Scientist: The target is Tubby C 2 from Peptoniphilaceae: MKTLYAKQKVFKLEDHYPITDGDEQAVYQVDQNLKIFGYEVHVSHADGTPAFVVTQELMHFLPTFHVDFENGERMTIKSRISFLKKKIDVEYSDSNLLITGDVWDWDFAIQEGEREVASVTRKFLTWGDTFTLEIFDDDYSDVAVAAMIVIDRLLDIEESAN

The starting nanobody, numbered sequentially along its chain, is: QVQLQESGGGLVQAGGSLRLSCAASGSILSDNSVGWYRQAPGKQREFVAISKSGKTYYAGSVKGRFTISRDNAKNTVYLQMNSLEPEDTAVYYCNVFADYRFYWGQGTQVTVSA

The two are predicted to dock like this:
């Protein structure tokens, strides 16, 4: 079990930013290119070894995201964010996960069946709003970080569709 | 699909140089992520150098001594290693992210004697 943090402002503004633990030590490094066509976000562990890549597959009615993990597994999310939809299906290798809760307010959980494996909340901390990931099952740490990145992009898509 | 083969490893005295090559059987686009990693006996695999999104990054322990480069016409990635130290002894692996997949080579041994 561990807690991870990402500052809200760097999510939108920085090409290169860390996701940290409670001592502000980097656990992941996120690399995005805000100037390219399409969507591709590379995430590595703090030591620089690759963890996963998030991509958007274009030309779909529903926004479609793939996460390709270093070990060869793939996660897929096909969804829109809406007030009527309380669950987002996450296809992950041979199992399905669910994102449940209030993604608009950044208060949601990731579940495997009825087991909550992680949660994401937005909290006010000393230096401003921070996304906080509670990882209850350490085997799902990469999945939780990836899901948070996809949800952030899905919210951007919904804001732009207005 | 990409297949990777490393070469250029060997035994070298401290202070010496080696150039590692990683030949790819598939196409490497100029914007694909390519990198070098190493694993010493009894240790976890660690990052050495990566070229991604038009930028290069190095581990602090090798910065200034090692240089990653690529020749896309030959589908080959290089690691020039200068001022080698015994602590650089490891199996070196190249890595490519292409076609939505990570590919790894089988590794090449580098041994630096005092």
């Amino acid at each position: 079990m561990k807690t991870l943090y990402a500052k809200q402002k760097v999510f939108k503004l920085e090409d290169h930013y860390p996701i940290t633990d409670g001592d502000e030590q980097a656990v992941y490094q996120v690399d995005q290119n805000l100037k390219i066509f399409g969507y591709e976000v590379h995430v590595s562990h703090a030591d620089g070894t690759p963890a996963f890549v998030v991509t958007q597959e274009l030309m779909h009615f529903l926004p479609t995201f793939h996460v390709d993990f270093e070990n060869g597994e793939r996660m897929t999310i096909k969804s829109r964010i809406s007030f009527l939809k309380k669950k987002i299906d996450v296809e992950y290798s041979d199992s399905n996960l669910l994102i449940t809760g209030d993604v608009w307010d950044w208060d949601f959980a990731i579940q495997e069946g009825e087991r909550e494996v992680a949660s994401v909340t937005r909290k006010f901390l000393t230096w401003g709003d921070t996304f906080t990931l509670e990882i209850f099952d350490d085997d799902y740490s990469d999945v939780a970080v990836a899901a948070m990145i996809v949800i952030d992009r899905l919210l951007d898509i919904e804001e732009s569709a207005n | 699909q990409v297949q990777l083969q490393e070469s250029g490893g060997g035994l070298v005295q401290a202070g010496g140089s080696l150039r590692l090559s990683c030949a790819a059987s598939g196409s490497i686009l100029s914007d694909n992520s390519v990198g070098w990693y190493r694993q010493a006996p009894g240790k976890q695999r660690e990052f050495v150098a990566i070229s991604k999104s038009g930028k290069t990054y190095y581990a602090g322990s090798v910065k200034g001594r090692f240089t990653i480069s690529r020749d896309n016409a030959k589908n080959t990635v290089y690691l020039q290693m200068n001022s080698l130290e015994p602590e650089d002894t490891a199996v070196y692996y190249c890595n490519v992210f292409a076609d939505y997949r990570f590919y790894w080579g089988q590794g090449t041994q580098v041994t630096v004697s005092a």

Where does it sit?

Colleague: On target strands and loops rich in acidic residues. The nanobody's CDR2 lysines pair with Asp15 and Asp31, while its CDR3 and framework aromatics cover the area around Pro50 and Val53. Nothing here is measured; structures and outcomes alike are computed predictions.

Scientist: Do Phe97Tyr and Tyr100Pro, both in CDR3, hurt binding?

Colleague: Yes, binding is predicted to weaken. Phe97 rests on the target's Val53 and Asp68, and Tyr100 on Thr55, but the variant has no reliable pose. Proline may constrain the loop, though this trial cannot separate the mutations.

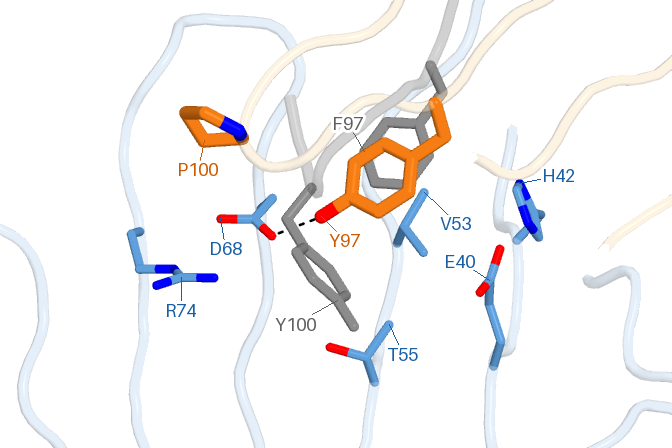
Phe97Tyr and Tyr100Pro near Val53, Thr55 and Asp68, with old side chains gray, new ones orange and target residues blue. Dashes in these pictures mark polar contacts in a single prediction; the discussion ignores those that don't recur across predictions.

Scientist: Are Lys55Arg in CDR2 and Phe102Leu in CDR3 tolerated?

Colleague: No, predicted affinity falls, and the placement becomes uncertain. Arginine keeps the charge that pairs with target Asp15, but leucine may not fill Phe102's place against Pro50, Phe52, Phe69 and Glu70.

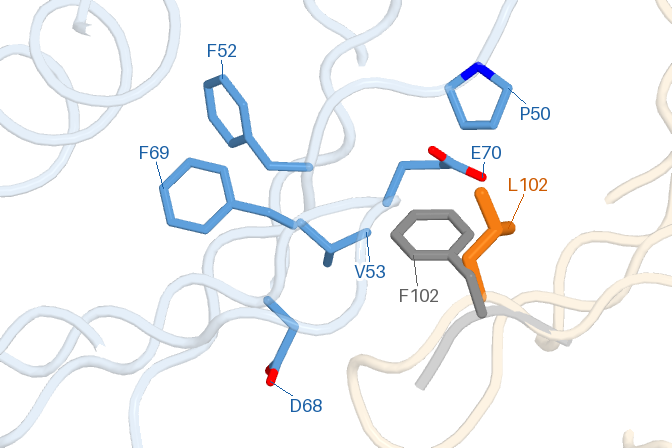
Phe102Leu, laid onto the earlier pose, near target Pro50, Phe52 and Phe69.

Scientist: Assess whether Ser53Thr in CDR2, with Phe97Tyr, damages binding.

Colleague: It doesn't; modelled binding improves, making this the current lead. Position 53 still only grazes target Asn33. Tyr97 keeps the ring's packing and adds a hydrogen bond to Asp68, a plausible but unisolated cause. Framework Phe47 trades packing on Asp47 for a backbone hydrogen bond, and Tyr100 leaves Thr55.

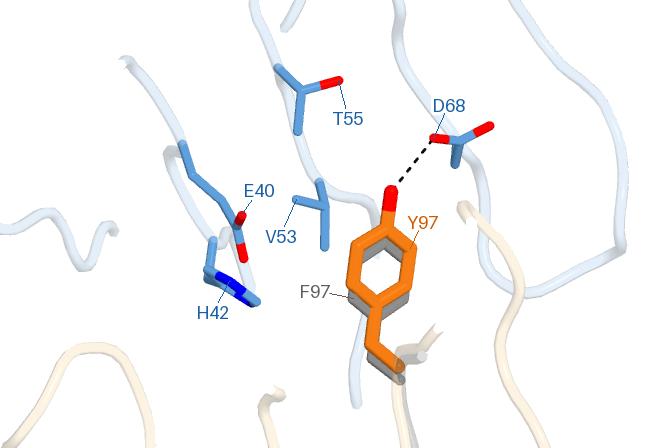
Phe97Tyr near target Val53 and Asp68.

Scientist: What is expected from Thr53Asp with Tyr97His?

Colleague: Binding is likely much impaired relative to the current lead, with no dependable pose. Aspartate brings negative charge toward an acidic surface, and histidine may not reach target Asp68 as tyrosine does. Either could be responsible.

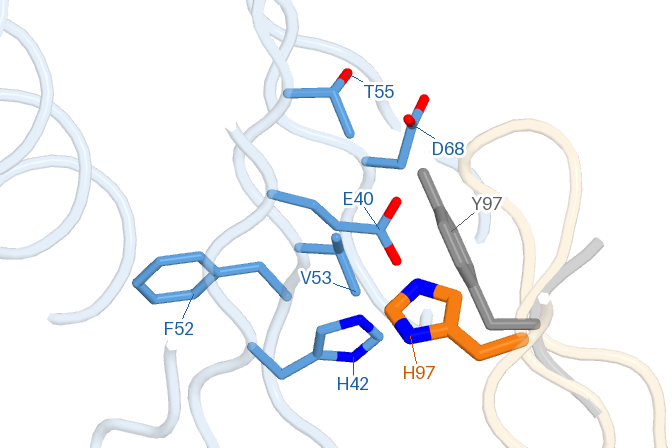
Tyr97His, laid onto the earlier pose, near target Val53 and Asp68.

Scientist: Would I regret ordering Tyr100Ile?

Colleague: Probably; predicted binding gets far worse. Tyr100 now lies against target Arg74, whereas the variant cannot be placed confidently. Isoleucine's branching close to the backbone may suit this loop poorly.

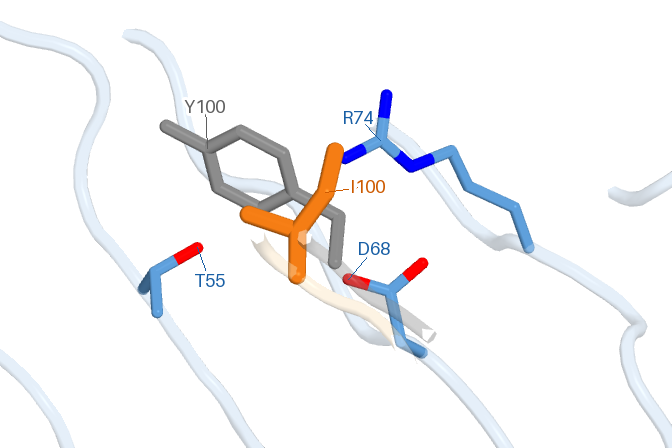
Tyr100Ile near target Asp68 and Arg74.

Scientist: Do Tyr100Lys and Phe102Met hurt?

Colleague: Yes, modelled binding drops, and no convincing pose emerges. Lysine could be repelled by target Arg74, while methionine lacks the flat ring that covers Pro50, Phe52 and Val53.

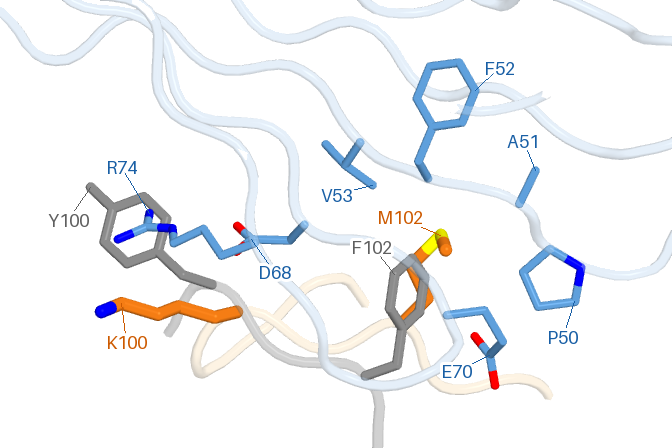
Tyr100Lys and Phe102Met near target Pro50, Phe52 and Arg74.

Scientist: Are Ser33Arg in CDR1 and Thr53Gln tolerated?

Colleague: Yes, with predicted affinity about unchanged, so the current lead stays. Both longer side chains turn glancing contacts into firmer ones: Arg33 packs against target His42, and Gln53 hydrogen-bonds to Asn33. Tyr97 also reaches His42, and framework Tyr37 bonds to Gly48's backbone. Extra contacts evidently need not bring a gain.

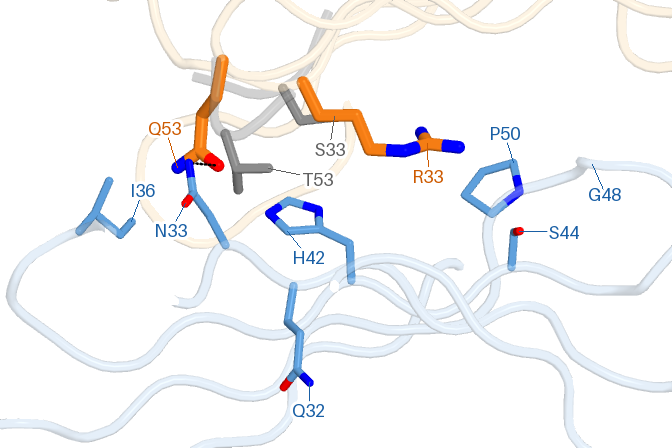
Ser33Arg and Thr53Gln near target Asn33 and His42.

Scientist: Does Tyr97Gln damage binding?

Colleague: It does; predicted binding suffers badly, leaving no trustworthy pose. Glutamine can donate hydrogen bonds, but lacks tyrosine's reach and broad face. That suggests the ring against target Val53 and Asp68 matters.

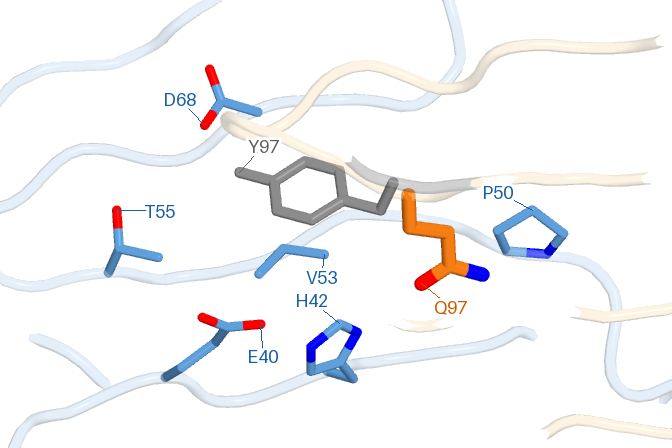
Tyr97Gln, laid onto the earlier pose, near target Val53 and Asp68.

Scientist: What is the forecast for Lys55Arg alone?

Colleague: Likely improved, and it joins the current lead. Arginine keeps the packing and salt bridge with target Asp15, and its broad charged tip suits a carboxylate. Nearby, binder Tyr57 gains a hydrogen bond to Asp31, though Phe47 loses its backbone bond. This casts suspicion on Phe102Leu in the earlier pair, although the background differs.

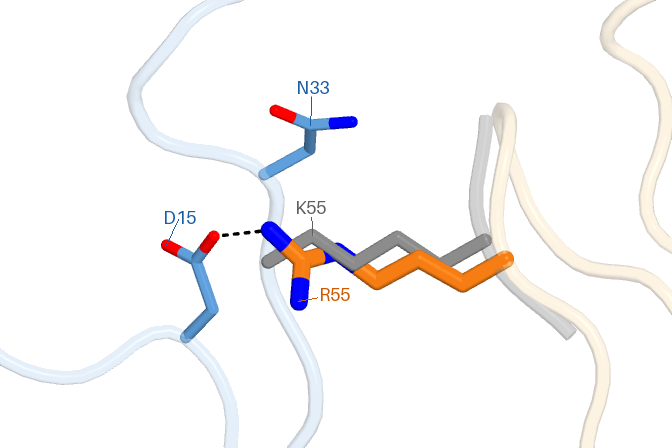
Lys55Arg near target Asp15 and Asn33.

Scientist: Would I regret Thr53Arg with Asp99Glu in CDR3?

Colleague: No, they are predicted to improve binding, and both carry forward. Arg53 retains threonine's backbone hydrogen bond to target Asn33, packs against Ile36 and Glu40, bonds to Gly38's backbone and forms a salt bridge with Glu40. Position 99 makes no lasting contact either way, so arginine is the likelier contributor.

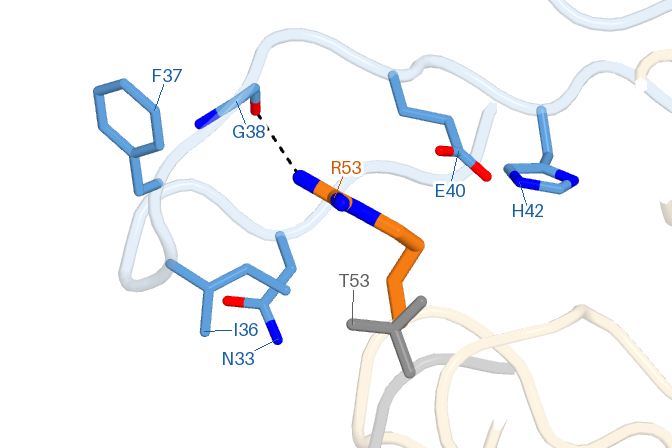
Thr53Arg near target Asn33, Ile36, Gly38 and Glu40.

Scientist: Does Ser33Ala hurt?

Colleague: No, it helps in the prediction and enters the current lead. Serine and alanine both just brush target His42, so the contacts don't explain the gain.

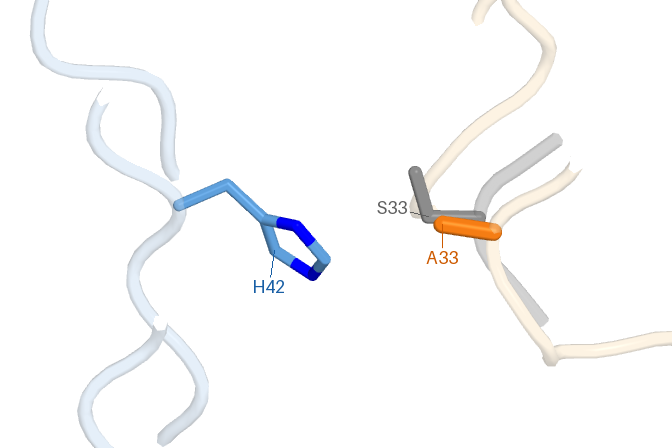
Ser33Ala near target His42.

Scientist: Are Lys52Arg and Arg53Leu, both in CDR2, tolerated?

Colleague: Yes, predicted affinity even improves, and both are kept. Arg52 preserves lysine's salt bridge with target Asp31 and packing on His42. Leu53 gives up the Glu40 salt bridge but keeps the Asn33 backbone bond and nestles against Asp31, Gln32, Glu40 and His42. Binder Arg55 also gains a bridge to Asp31 and contact with Asn33. Closer packing may offset the lost charge, but neither mutation is isolated.

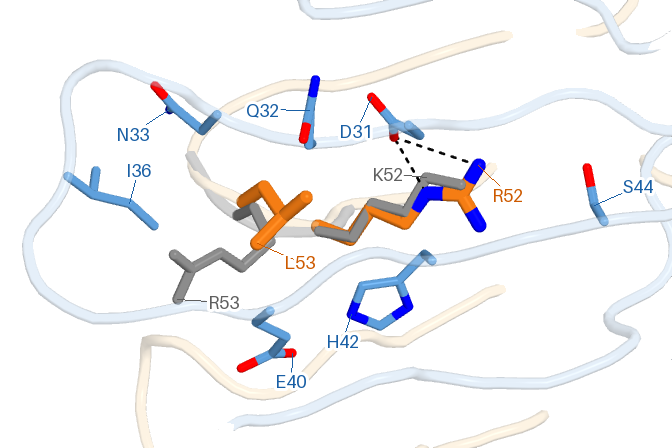
Lys52Arg and Arg53Leu near target Asp31, Gln32, Glu40 and His42.

Scientist: Assess whether Arg52Phe damages binding.

Colleague: It does, severely, according to the prediction. Phenylalanine still touches target Asp31 and His42 but cannot form the salt bridge. Neighbouring Leu53 also loses Asp31, Glu40 and its Asn33 bond, suggesting that the charge pair helps position the loop.

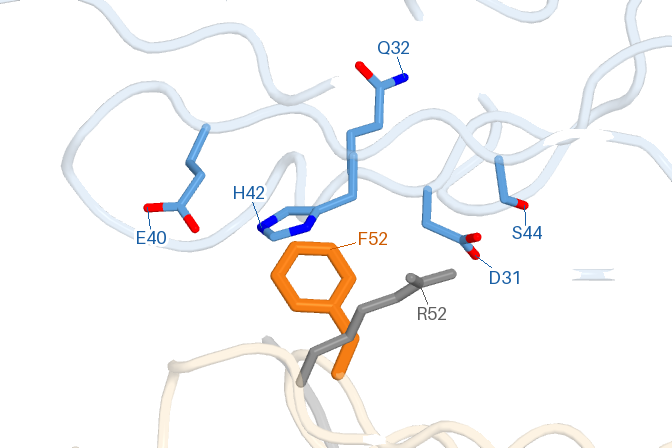
Arg52Phe near target Asp31 and His42.

Scientist: What is expected from Ile50Leu in CDR2 with Phe102Asn?

Colleague: Binding is likely far weaker, with no credible pose. Ile50 only skims target Gly48, whereas Phe102 covers a largely hydrophobic patch. Small, polar asparagine there seems the likelier culprit.

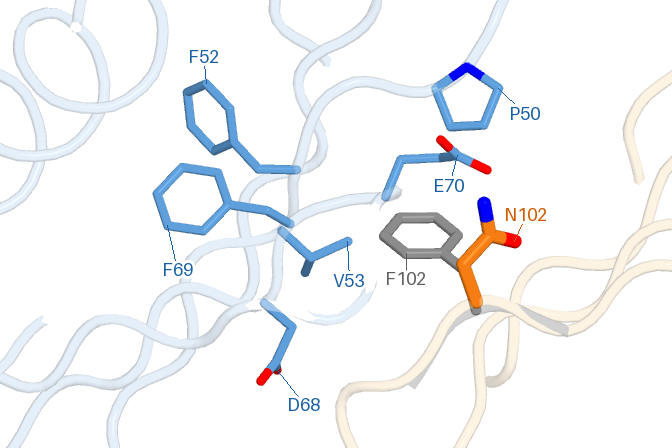
Phe102Asn, laid onto the earlier pose, near target Pro50, Phe52, Val53 and Phe69.

Scientist: Would I regret Leu53Lys?

Colleague: Probably; modelled binding gets much worse. Lysine reaches target Ile36 and bridges to Glu40, but loses leucine's packing and the Asn33 backbone bond. Arg53 made that bridge while keeping the bond, albeit beside Lys52, so charge alone appears insufficient.

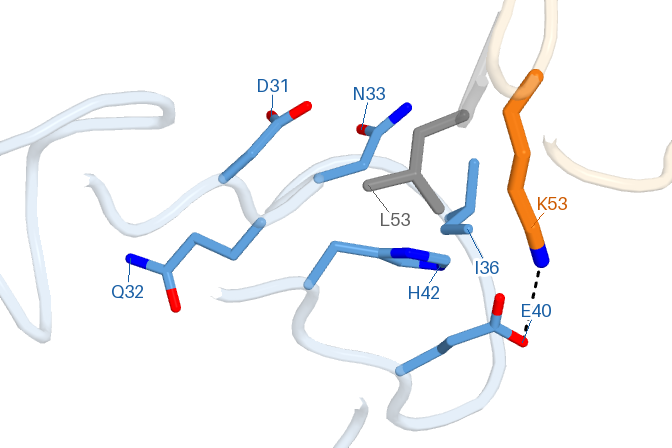
Leu53Lys near target Asn33, Ile36 and Glu40.

Scientist: Does Tyr100Met hurt?

Colleague: No, predicted binding is essentially unchanged, and the current lead stays. Methionine only brushes target Asp68 and Arg74, and binder Arg55 loses its Asp31 bridge. Tyrosine's ring seems dispensable; perhaps unbranched methionine fits the loop where isoleucine does not.

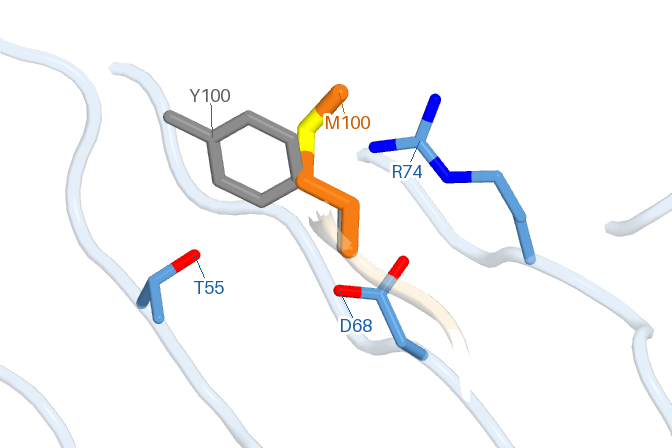
Tyr100Met near target Asp68 and Arg74.

Scientist: Which design comes out best overall?

Colleague: The one carrying Ser33Ala, Lys52Arg, Ser53Leu, Lys55Arg, Phe97Tyr and Asp99Glu. It has a confident modelled interface and is predicted to bind far better than the start: QVQLQESGGGLVQAGGSLRLSCAASGSILSDNAVGWYRQAPGKQREFVAISRLGRTYYAGSVKGRFTISRDNAKNTVYLQMNSLEPEDTAVYYCNVYAEYRFYWGQGTQVTVSA

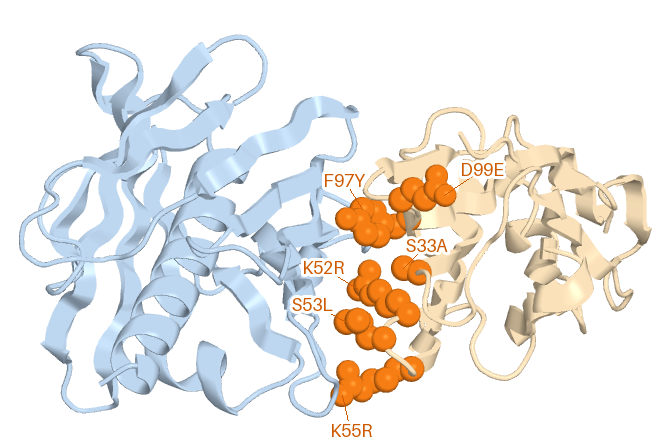
The final complex, with the target pale blue, the binder pale orange and side chains that differ from the start as orange spheres.

Scientist: So what does this target want from a binder?

Colleague: The predictions favor a positively charged CDR2 and an aromatic CDR3. Arginines at binder positions 52 and 55 meet target Asp31 and Asp15, supported by Tyr57 against His16 and Asp31. Leucine at 53 packs closely while keeping the Asn33 backbone bond. Tyr97 supplies a ring for Val53 and a hydroxyl for Asp68. Phe102 covers the hydrophobic patch around Pro50, alongside framework Tyr37 and Trp104. Position 100 takes tyrosine or methionine, and 33 prefers alanine to serine.

They disfavor phenylalanine at 52, lysine at 53, glutamine at 97 and isoleucine at 100. Replacing Phe102 also looks risky, though every such trial includes a second mutation.